# Shaping a minibinder against THEM4

The target is acyl-coenzyme A thioesterase THEM4.

Target sequence: MTGLLPGYKKCFFCGPATGGLALELRHADGTVFCEFTANQKYQGFDGVMHGGIVAGILDEVMWWALFTETKIITATSKMEVEFRRPIISGETYRAKGQVLRLVHGTYEVSGLIEDASGHACAKAHGFYRKTKGFTIEDIIRYLDFRGVSPEVRALFRLTEKEHA

Starting binder sequence: QSRFYDFTSPPGLRESLRRYIESGGPRDEEIRRKAEEALRDLEKSPEAFRKARSFLLRQLAEEDDRQ

Backbone model:
């Protein structure tokens, strides 16, 4: 499965019209990723992206990596972030997420932000657990599916247009 | 008993698939056959590894989702 993932309509990170980052997350070959240009609007100091925003971007790619492979609605129980290089306003980066392990009911997921040269700028190790009482149907109404491919729509059991 | 599944490497995935099969994880014979096929094939190519990984992850998640 390959293509653009939907964004949560009201999410500061992946929501398309929230005035936030409007990240466009994509899936290919078991990996979720997005490319973004760091914006000084989200700086902490001296044109460097705030560490909390870095962590939020990592959480987005990790959560979606887990969802696309499992179809389970989860919540973050813990996230460890290693800040290796500053993320500089005006420069372009690539964030990635990938599921690592399932240990005693907790999904472990990795996150990584790289610069254009492939150097690691931040790394994350996330821990996610299934939420009780939430289903795919519960989240569909909060998602924006504009531009989302038929293959990705199928994750949400949305009917493809195959018959007239 | 602790349930530990590793999706990061061929040895980890091989052990995880073996454990899934041997613990009676497959719901029916079709799923068991697919799991055994995945276990047989996962080290044959990067593509086979990715397919086996996705298969196991999906099965474990579906069991979790049904509770």
């Amino acid at each position: 499965m390959t293509g653009l993932l939907p964004g949560y309509k009201k999410c500061f990170f992946c929501g398309p019209a929230t005035g936030g980052l409007a990240l466009e997350l994509r899936h290919a070959d078991g990996t979720v990723f997005c490319e973004f240009t760091a914006n000084q609007k989200y700086q902490g100091f001296d044109g460097v992206m705030h560490g909390g925003i870095v962590a939020g971007i990592l959480d987005e790619v990790m959560w979606w990596a887990l969802f696309t492979e499992t179809k389970i609605i989860t919540a973050t129980s813990k996230m460890e972030v290693e800040f290796r290089r500053p993320i500089i306003s005006g420069e372009t980066y690539r964030a990635k997420g990938q599921v690592l392990r399932l240990v005693h009911g907790t999904y472990e997921v990795s996150g990584l932000i790289e610069d254009a040269s492939g150097h690691a700028c931040a790394k994350a190790h996330g821990f996610y657990r299934k939420t009780k009482g939430f289903t795919i149907e519960d989240i569909i109404r909060y998602l924006d599916f504009r531009g989302v491919s038929p293959e990705v729509r199928a994750l949400f059991r949305l009917t493809e247009k195959e018959h007239a | 008993q602790s349930r530990f599944y590793d999706f990061t490497s061929p040895p980890g995935l091989r052990e995880s698939l073996r454990r899934y099969i041997e613990s009676g994880g497959p719901r029916d014979e079709e799923i068991r056959r697919k799991a055994e096929e995945a276990l047989r094939d996962l080290e044959k190519s990067p593509e086979a590894f990715r397919k086996a990984r996705s298969f196991l992850l999906r099965q474990l998640a579906e069991e979790d989702d049904r509770q």

Every structure and binding outcome here comes from a computer prediction, not from a measurement.

## The binder's strand and third helix

What happens with F4->L in the binder's strand and L60->F in its third helix? The result is a large predicted loss. F4 lies against the target's R101 and V103, whereas the smaller leucine only grazes L102 and V103. F60 meets the target's L102 just as L60 does, but binder residues F7 and L57 both lose the target's V99. The new ring may unsettle this hydrophobic cluster, though either change could be responsible.

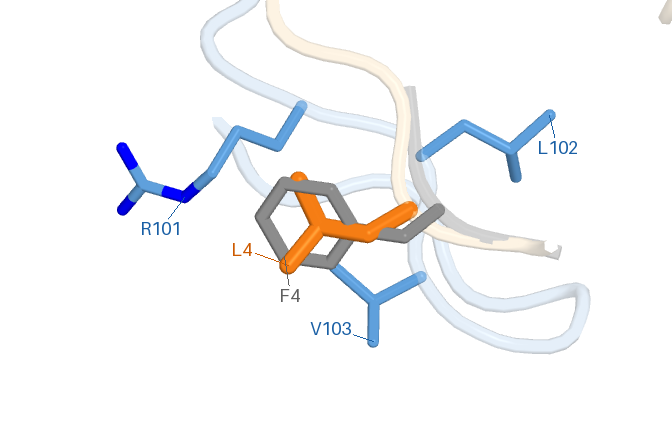
F4->L beside the target's R101, L102 and V103, with the old side chain gray, the new one orange and target residues blue. The close-ups each come from a single predicted structure, whose polar contacts are dashed; the text counts only contacts that most of the models share.

How about R3->D in the opening loop, with A61->V in the helix? This mutant comes out behind in the prediction. D3 keeps the backbone hydrogen bond to the target's H104 and adds packing there, while V61 still rests on the target's T70. The binder's F7 again loses V99, but otherwise the contacts say little about the setback.

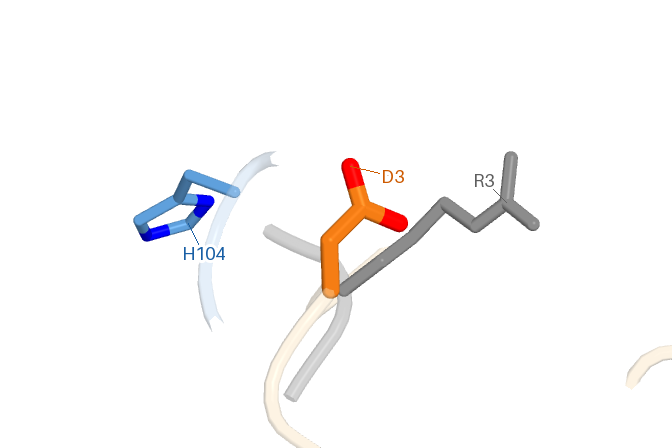
R3->D beside the target's H104.

Can the helix take L60->M and A61->R together? The pair is predicted to be harmless, with no real gain, so the starting binder remains the best design so far. Methionine trades the target's L102 for Y107. Arginine reaches the target's K71 and I72, but brings its positive charge near K71 and R157. The binder's L57 gains T70 while F7 loses L102, so benefits and costs may cancel.

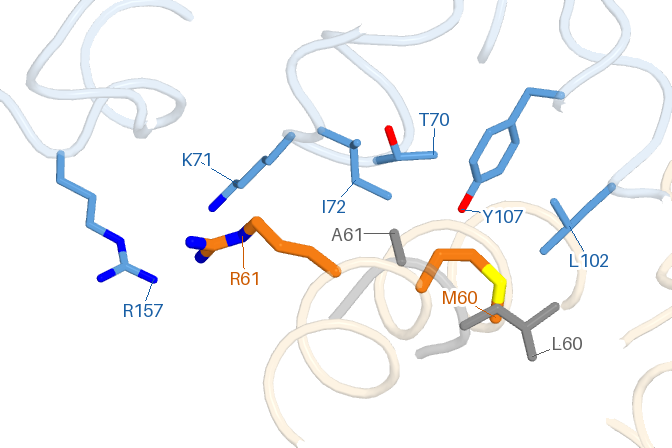
A61->R and L60->M with the target's T70, K71, I72, L102, Y107 and R157.

What follows from S2->L in the opening loop and R53->Y in the helix? The mutant is far inferior by the score. L2 sits more closely against the target's H104 than serine does. Y53 preserves a hydrogen bond to the target's V99 backbone and touches E69, but an uncharged ring cannot replace arginine's salt bridge to that glutamate. The missing charge pair is the likeliest cause.

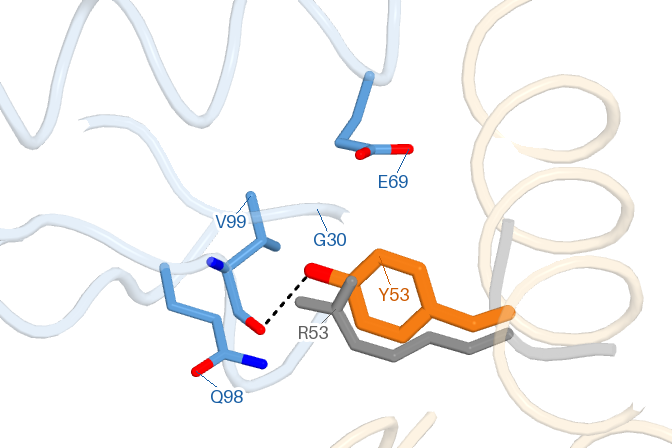
R53->Y with the target's G30, E69, Q98 and V99.

## The loop after the strand and the face of the helix

Does a hydroxyl on each of two binder rings matter, as in F4->Y and F7->Y? The pair is predicted to be very harmful, and the binder has no reliable placement. In the best design so far, F7 lies along the target's V99, L100, R101 and L102 and shares a backbone hydrogen bond with L100. A hydroxyl may be hard to accommodate on this largely nonpolar patch, although position 4 could also contribute.

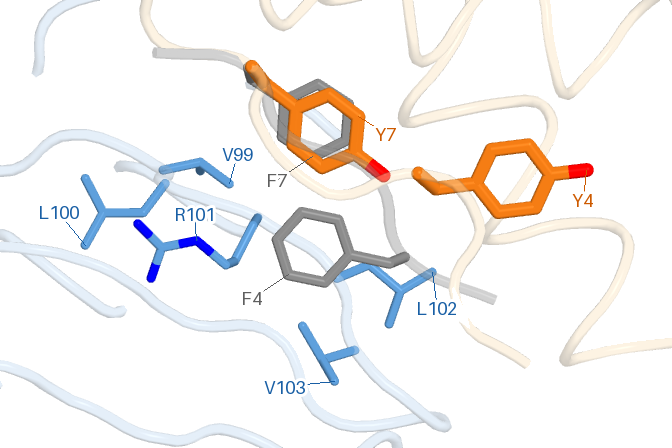
F7->Y and F4->Y with the target's V99 through V103.

And L57->F in the helix, with Q67->H at the binder's tip? This mutant falls far behind in the prediction, with its position left uncertain. Q67 scarcely reaches the target's K130, while L57 fits against E69 and V99. Crowding by the larger ring at 57 is therefore the more plausible explanation.

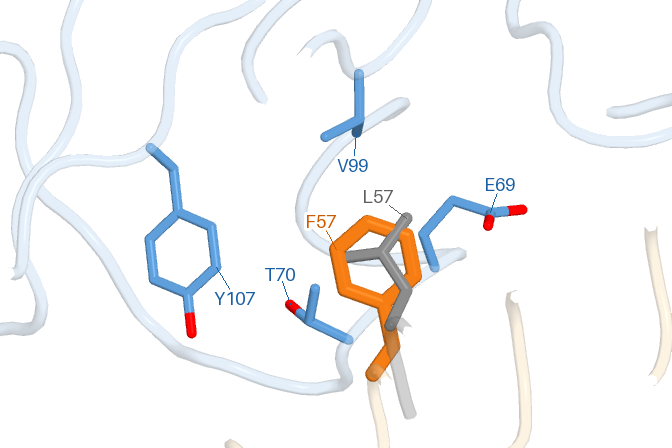
L57->F with the target's E69, T70, V99 and Y107.

What do F7->V and A61->E do? They bring a heavy predicted loss, and no dependable complex emerges. Valine is probably too short to cover the target surface that F7 spans. Glutamate also puts a charge where a small methyl group meets the target's T70.

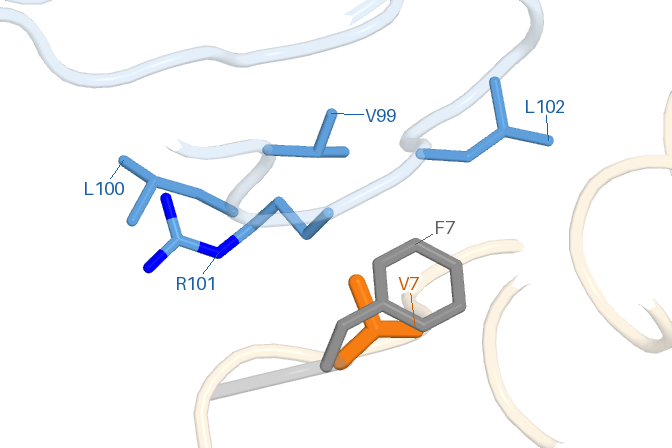
F7->V with the target's V99, L100, R101 and L102.

Suppose two helix charges are reversed, with R50->E and R53->E? The mutant is greatly inferior by the score, and its binding geometry is unresolved. R50 is near the target's D29, and R53 pairs with E69. Glutamates would face acids at both places, presumably turning attraction into repulsion.

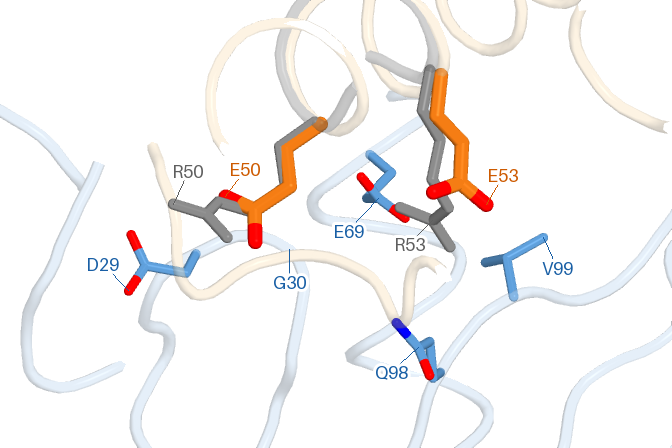
R53->E and R50->E, laid onto the earlier design's pose, with the target's D29, G30, E69, Q98 and V99.

How does the binder fare with D6->I in the strand and F7->W next door? It comes out far behind in the prediction, without a convincing fit. D6 lies against the target's R101, and isoleucine removes a negative charge beside that positive one. Tryptophan remains aromatic but may be too broad for the space F7 fills.

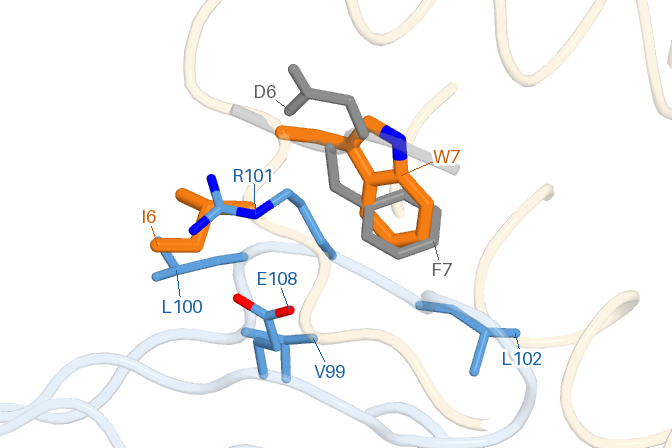
F7->W and D6->I, laid onto the earlier design's pose, with the target's V99 through L102 and E108.

What if Y5->E and F7->E replace two rings with acids? The predicted loss is severe, and the model cannot place the binder with confidence. Y5 both hydrogen-bonds to the backbone of the target's L102 and leans on that residue. Glutamates could still make backbone bonds, but would be poor partners for the leucines that Y5 and F7 cover.

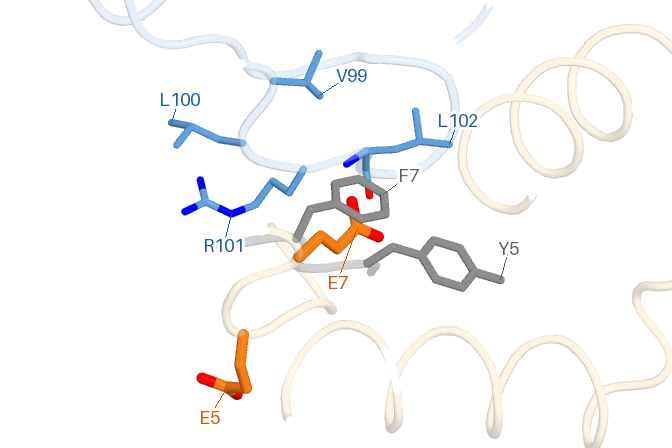
F7->E and Y5->E with the target's V99, L100, R101 and L102.

Back on the helix, what comes of R58->H and L60->Y? They are predicted to be strongly harmful, leaving the arrangement of the complex in doubt. Histidine should ease the like-charge pairing of R58 with the target's K71. Tyrosine, however, puts a ring where leucine meets the target's L102. With the earlier L60->F mutant, this suggests that position 60 suits an aliphatic side chain.

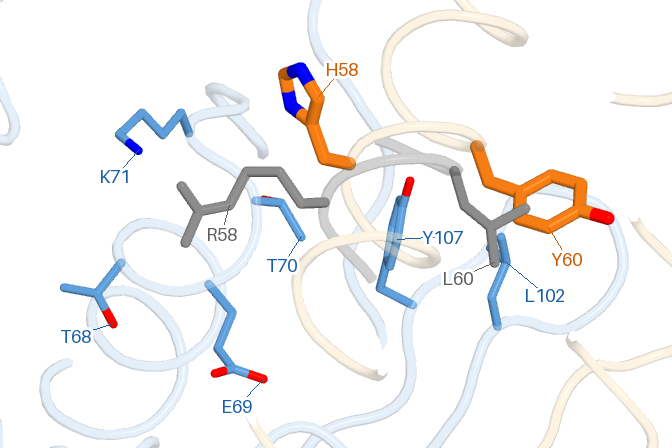
R58->H and L60->Y with the target's T68 through K71, L102 and Y107.

## Around the target's H104, T70 and V99

What is the effect of R3->H and A61->G? The mutant comes out ahead in the prediction and becomes the best design so far, carrying both changes forward. H3 retains the backbone bond to the target's H104. G61 only brushes the target's T70, I72 and Y107, yet the binder's L57 now reaches T70 and R58 gains a hydrogen bond to the T68 backbone. Losing the methyl group may let the helix settle better, though neither change is tested alone.

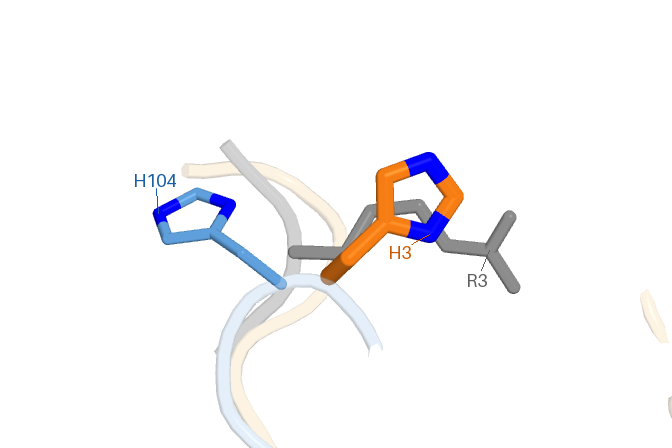
R3->H beside the target's H104.

On this new background, how do F4->M in the strand and E62->L in the helix perform? They give a large predicted loss and no trustworthy placement. Methionine replaces the ring lying on the target's R101 and V103, and leucine replaces an acid that hardly meets T70. These contacts do not explain so large a drop.

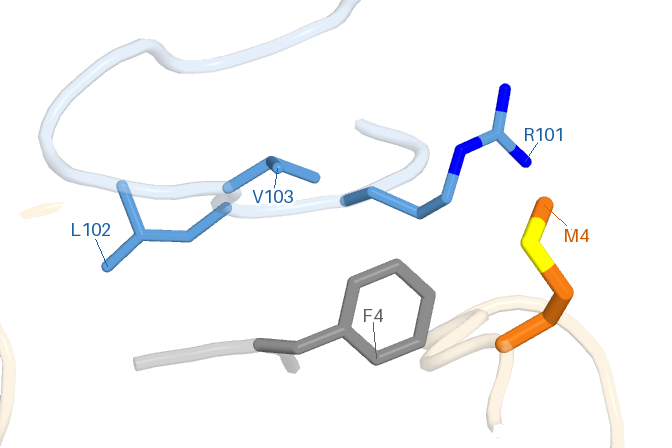
F4->M, laid onto the earlier design's pose, with the target's R101, L102 and V103.

Can leucine and phenylalanine trade places, through F7->L and L57->F? The swap is far inferior by the score, and the binder finds no settled position. Both original residues touch the target's V99, with L57 also meeting E69 and T70. The overall composition is unchanged, so shape at each site probably matters beyond hydrophobicity.

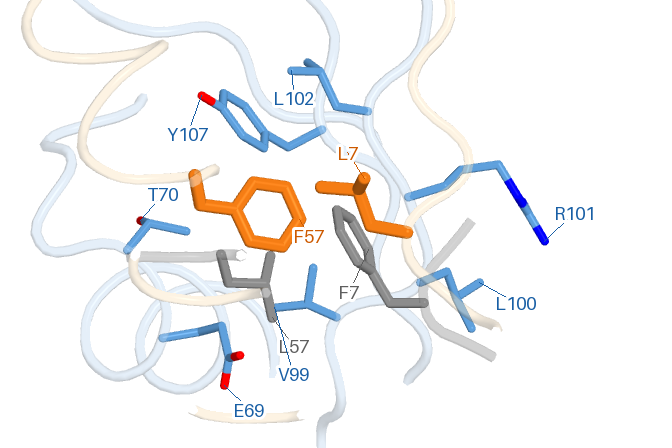
L57->F and F7->L with the target's E69, T70, V99 through L102 and Y107.

What about more bulk at two sites, with F7->W and G61->Y? This is predicted to be very harmful, and the complex is poorly defined. Tryptophan again alters the ring that fits along the target's V99 to L102. Tyrosine may be awkward beside the target's T70 and I72, where the more flexible arginine finds room.

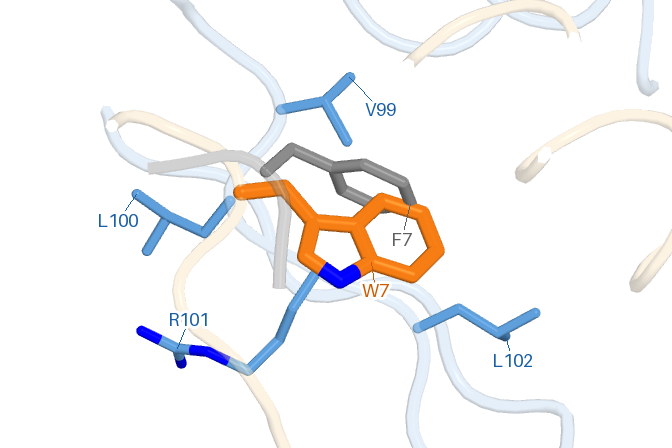
F7->W with the target's V99, L100, R101 and L102.

## The helix's far end and the neighboring strand and loop

How do the helix changes R58->E and D65->E turn out? The mutant draws about level in the prediction, and neither change is kept. E58 turns a like-charge encounter with the target's K71 into a salt bridge and has a backbone bond to E69, but loses arginine's bond to T68. The longer E65 settles against the target's I72 and K130. The new contacts may merely offset what is lost.

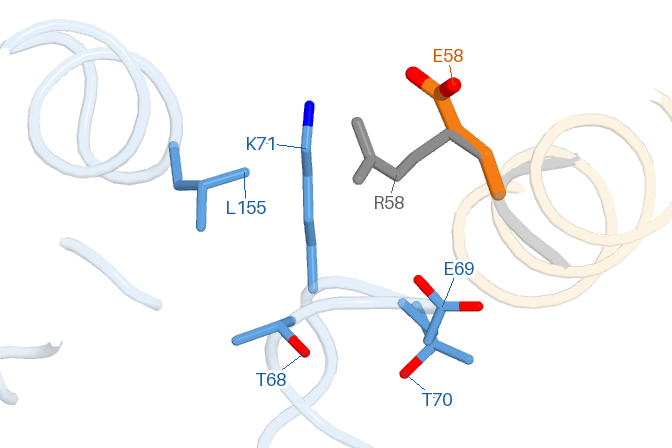
R58->E with the target's T68, E69, T70, K71 and L155.

What do F4->T in the strand and D64->M near the helix's end deliver? They yield a predicted gain, and both enter the best design so far. T4 only skims the target's L102, V103 and H104, so a ring at position 4 is evidently dispensable here. D64 touches the target's K130 and makes a backbone hydrogen bond with it. Methionine gives up that bond but spreads across L102, G105, Y107 and K130. This broader nonpolar contact plausibly drives the gain, although threonine's preference for strands could contribute.

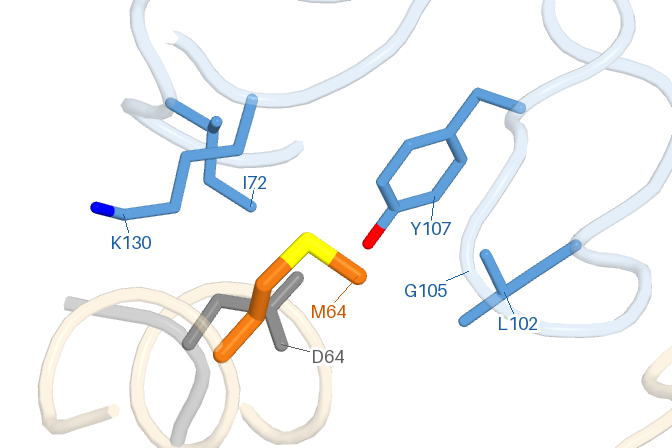
D64->M with the target's I72, L102, G105, Y107 and K130.

How does this binder respond to F7->L and G61->Q? The mutant lands far behind in the prediction, with no credible docking, and both changes are dropped. Leucine lacks the flat face that F7 presents to the target's V99 through L102, and glutamine adds a polar side chain near T70, I72 and Y107. Every replacement of F7 accompanies a large predicted loss, though always alongside another change.

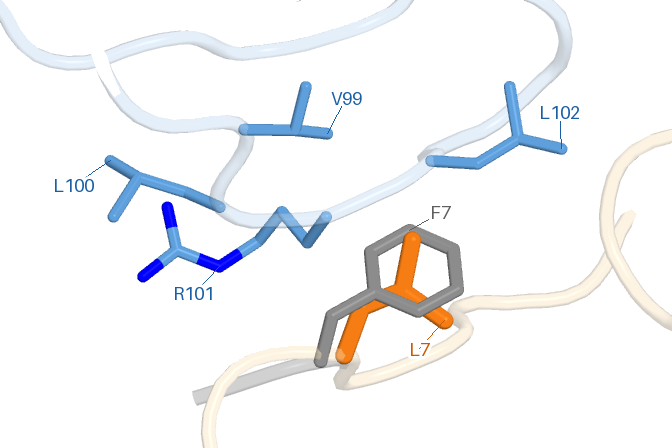
F7->L with the target's V99, L100, R101 and L102.

## The resulting complex

The best design overall carries R3->H, F4->T, A61->G and D64->M. It is far superior to the starting binder by the score, and its interface is predicted with confidence.

Final binder sequence: QSHTYDFTSPPGLRESLRRYIESGGPRDEEIRRKAEEALRDLEKSPEAFRKARSFLLRQLGEEMDRQ

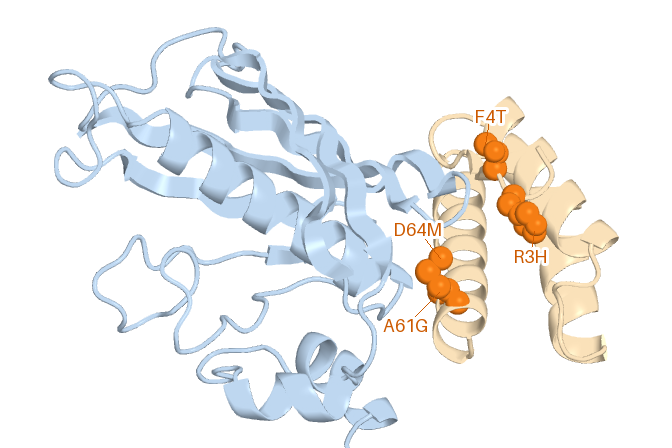
The whole final complex, with the target pale blue, the binder pale orange and side chains that differ from the start as orange spheres.

## What THEM4 wants from a binder

The predictions favor a binder that runs along the target's L100 to H104, making backbone hydrogen bonds from positions 3, 5 and 7. They favor keeping Y5 against the target's L102, D6 beside R101 and especially phenylalanine at 7. Smaller, larger and more polar replacements of F7 all appear in mutants that fare badly. Position 4 can do without its ring, at least as threonine alongside M64.

On the helix, the predictions favor arginine at 53 for the target's E69, leucine at 57 for V99 and T70, and an aliphatic side chain at 60. Glycine at 61, paired with H3, is associated with a predicted gain, as is methionine at 64, which reaches the target's L102 and Y107. Position 58 appears to accept either charge. The choices to avoid, as far as paired changes can show, are aromatic rings at 57, 60 and 61, acids facing the target's D29 and E69, and acids in place of Y5 and F7.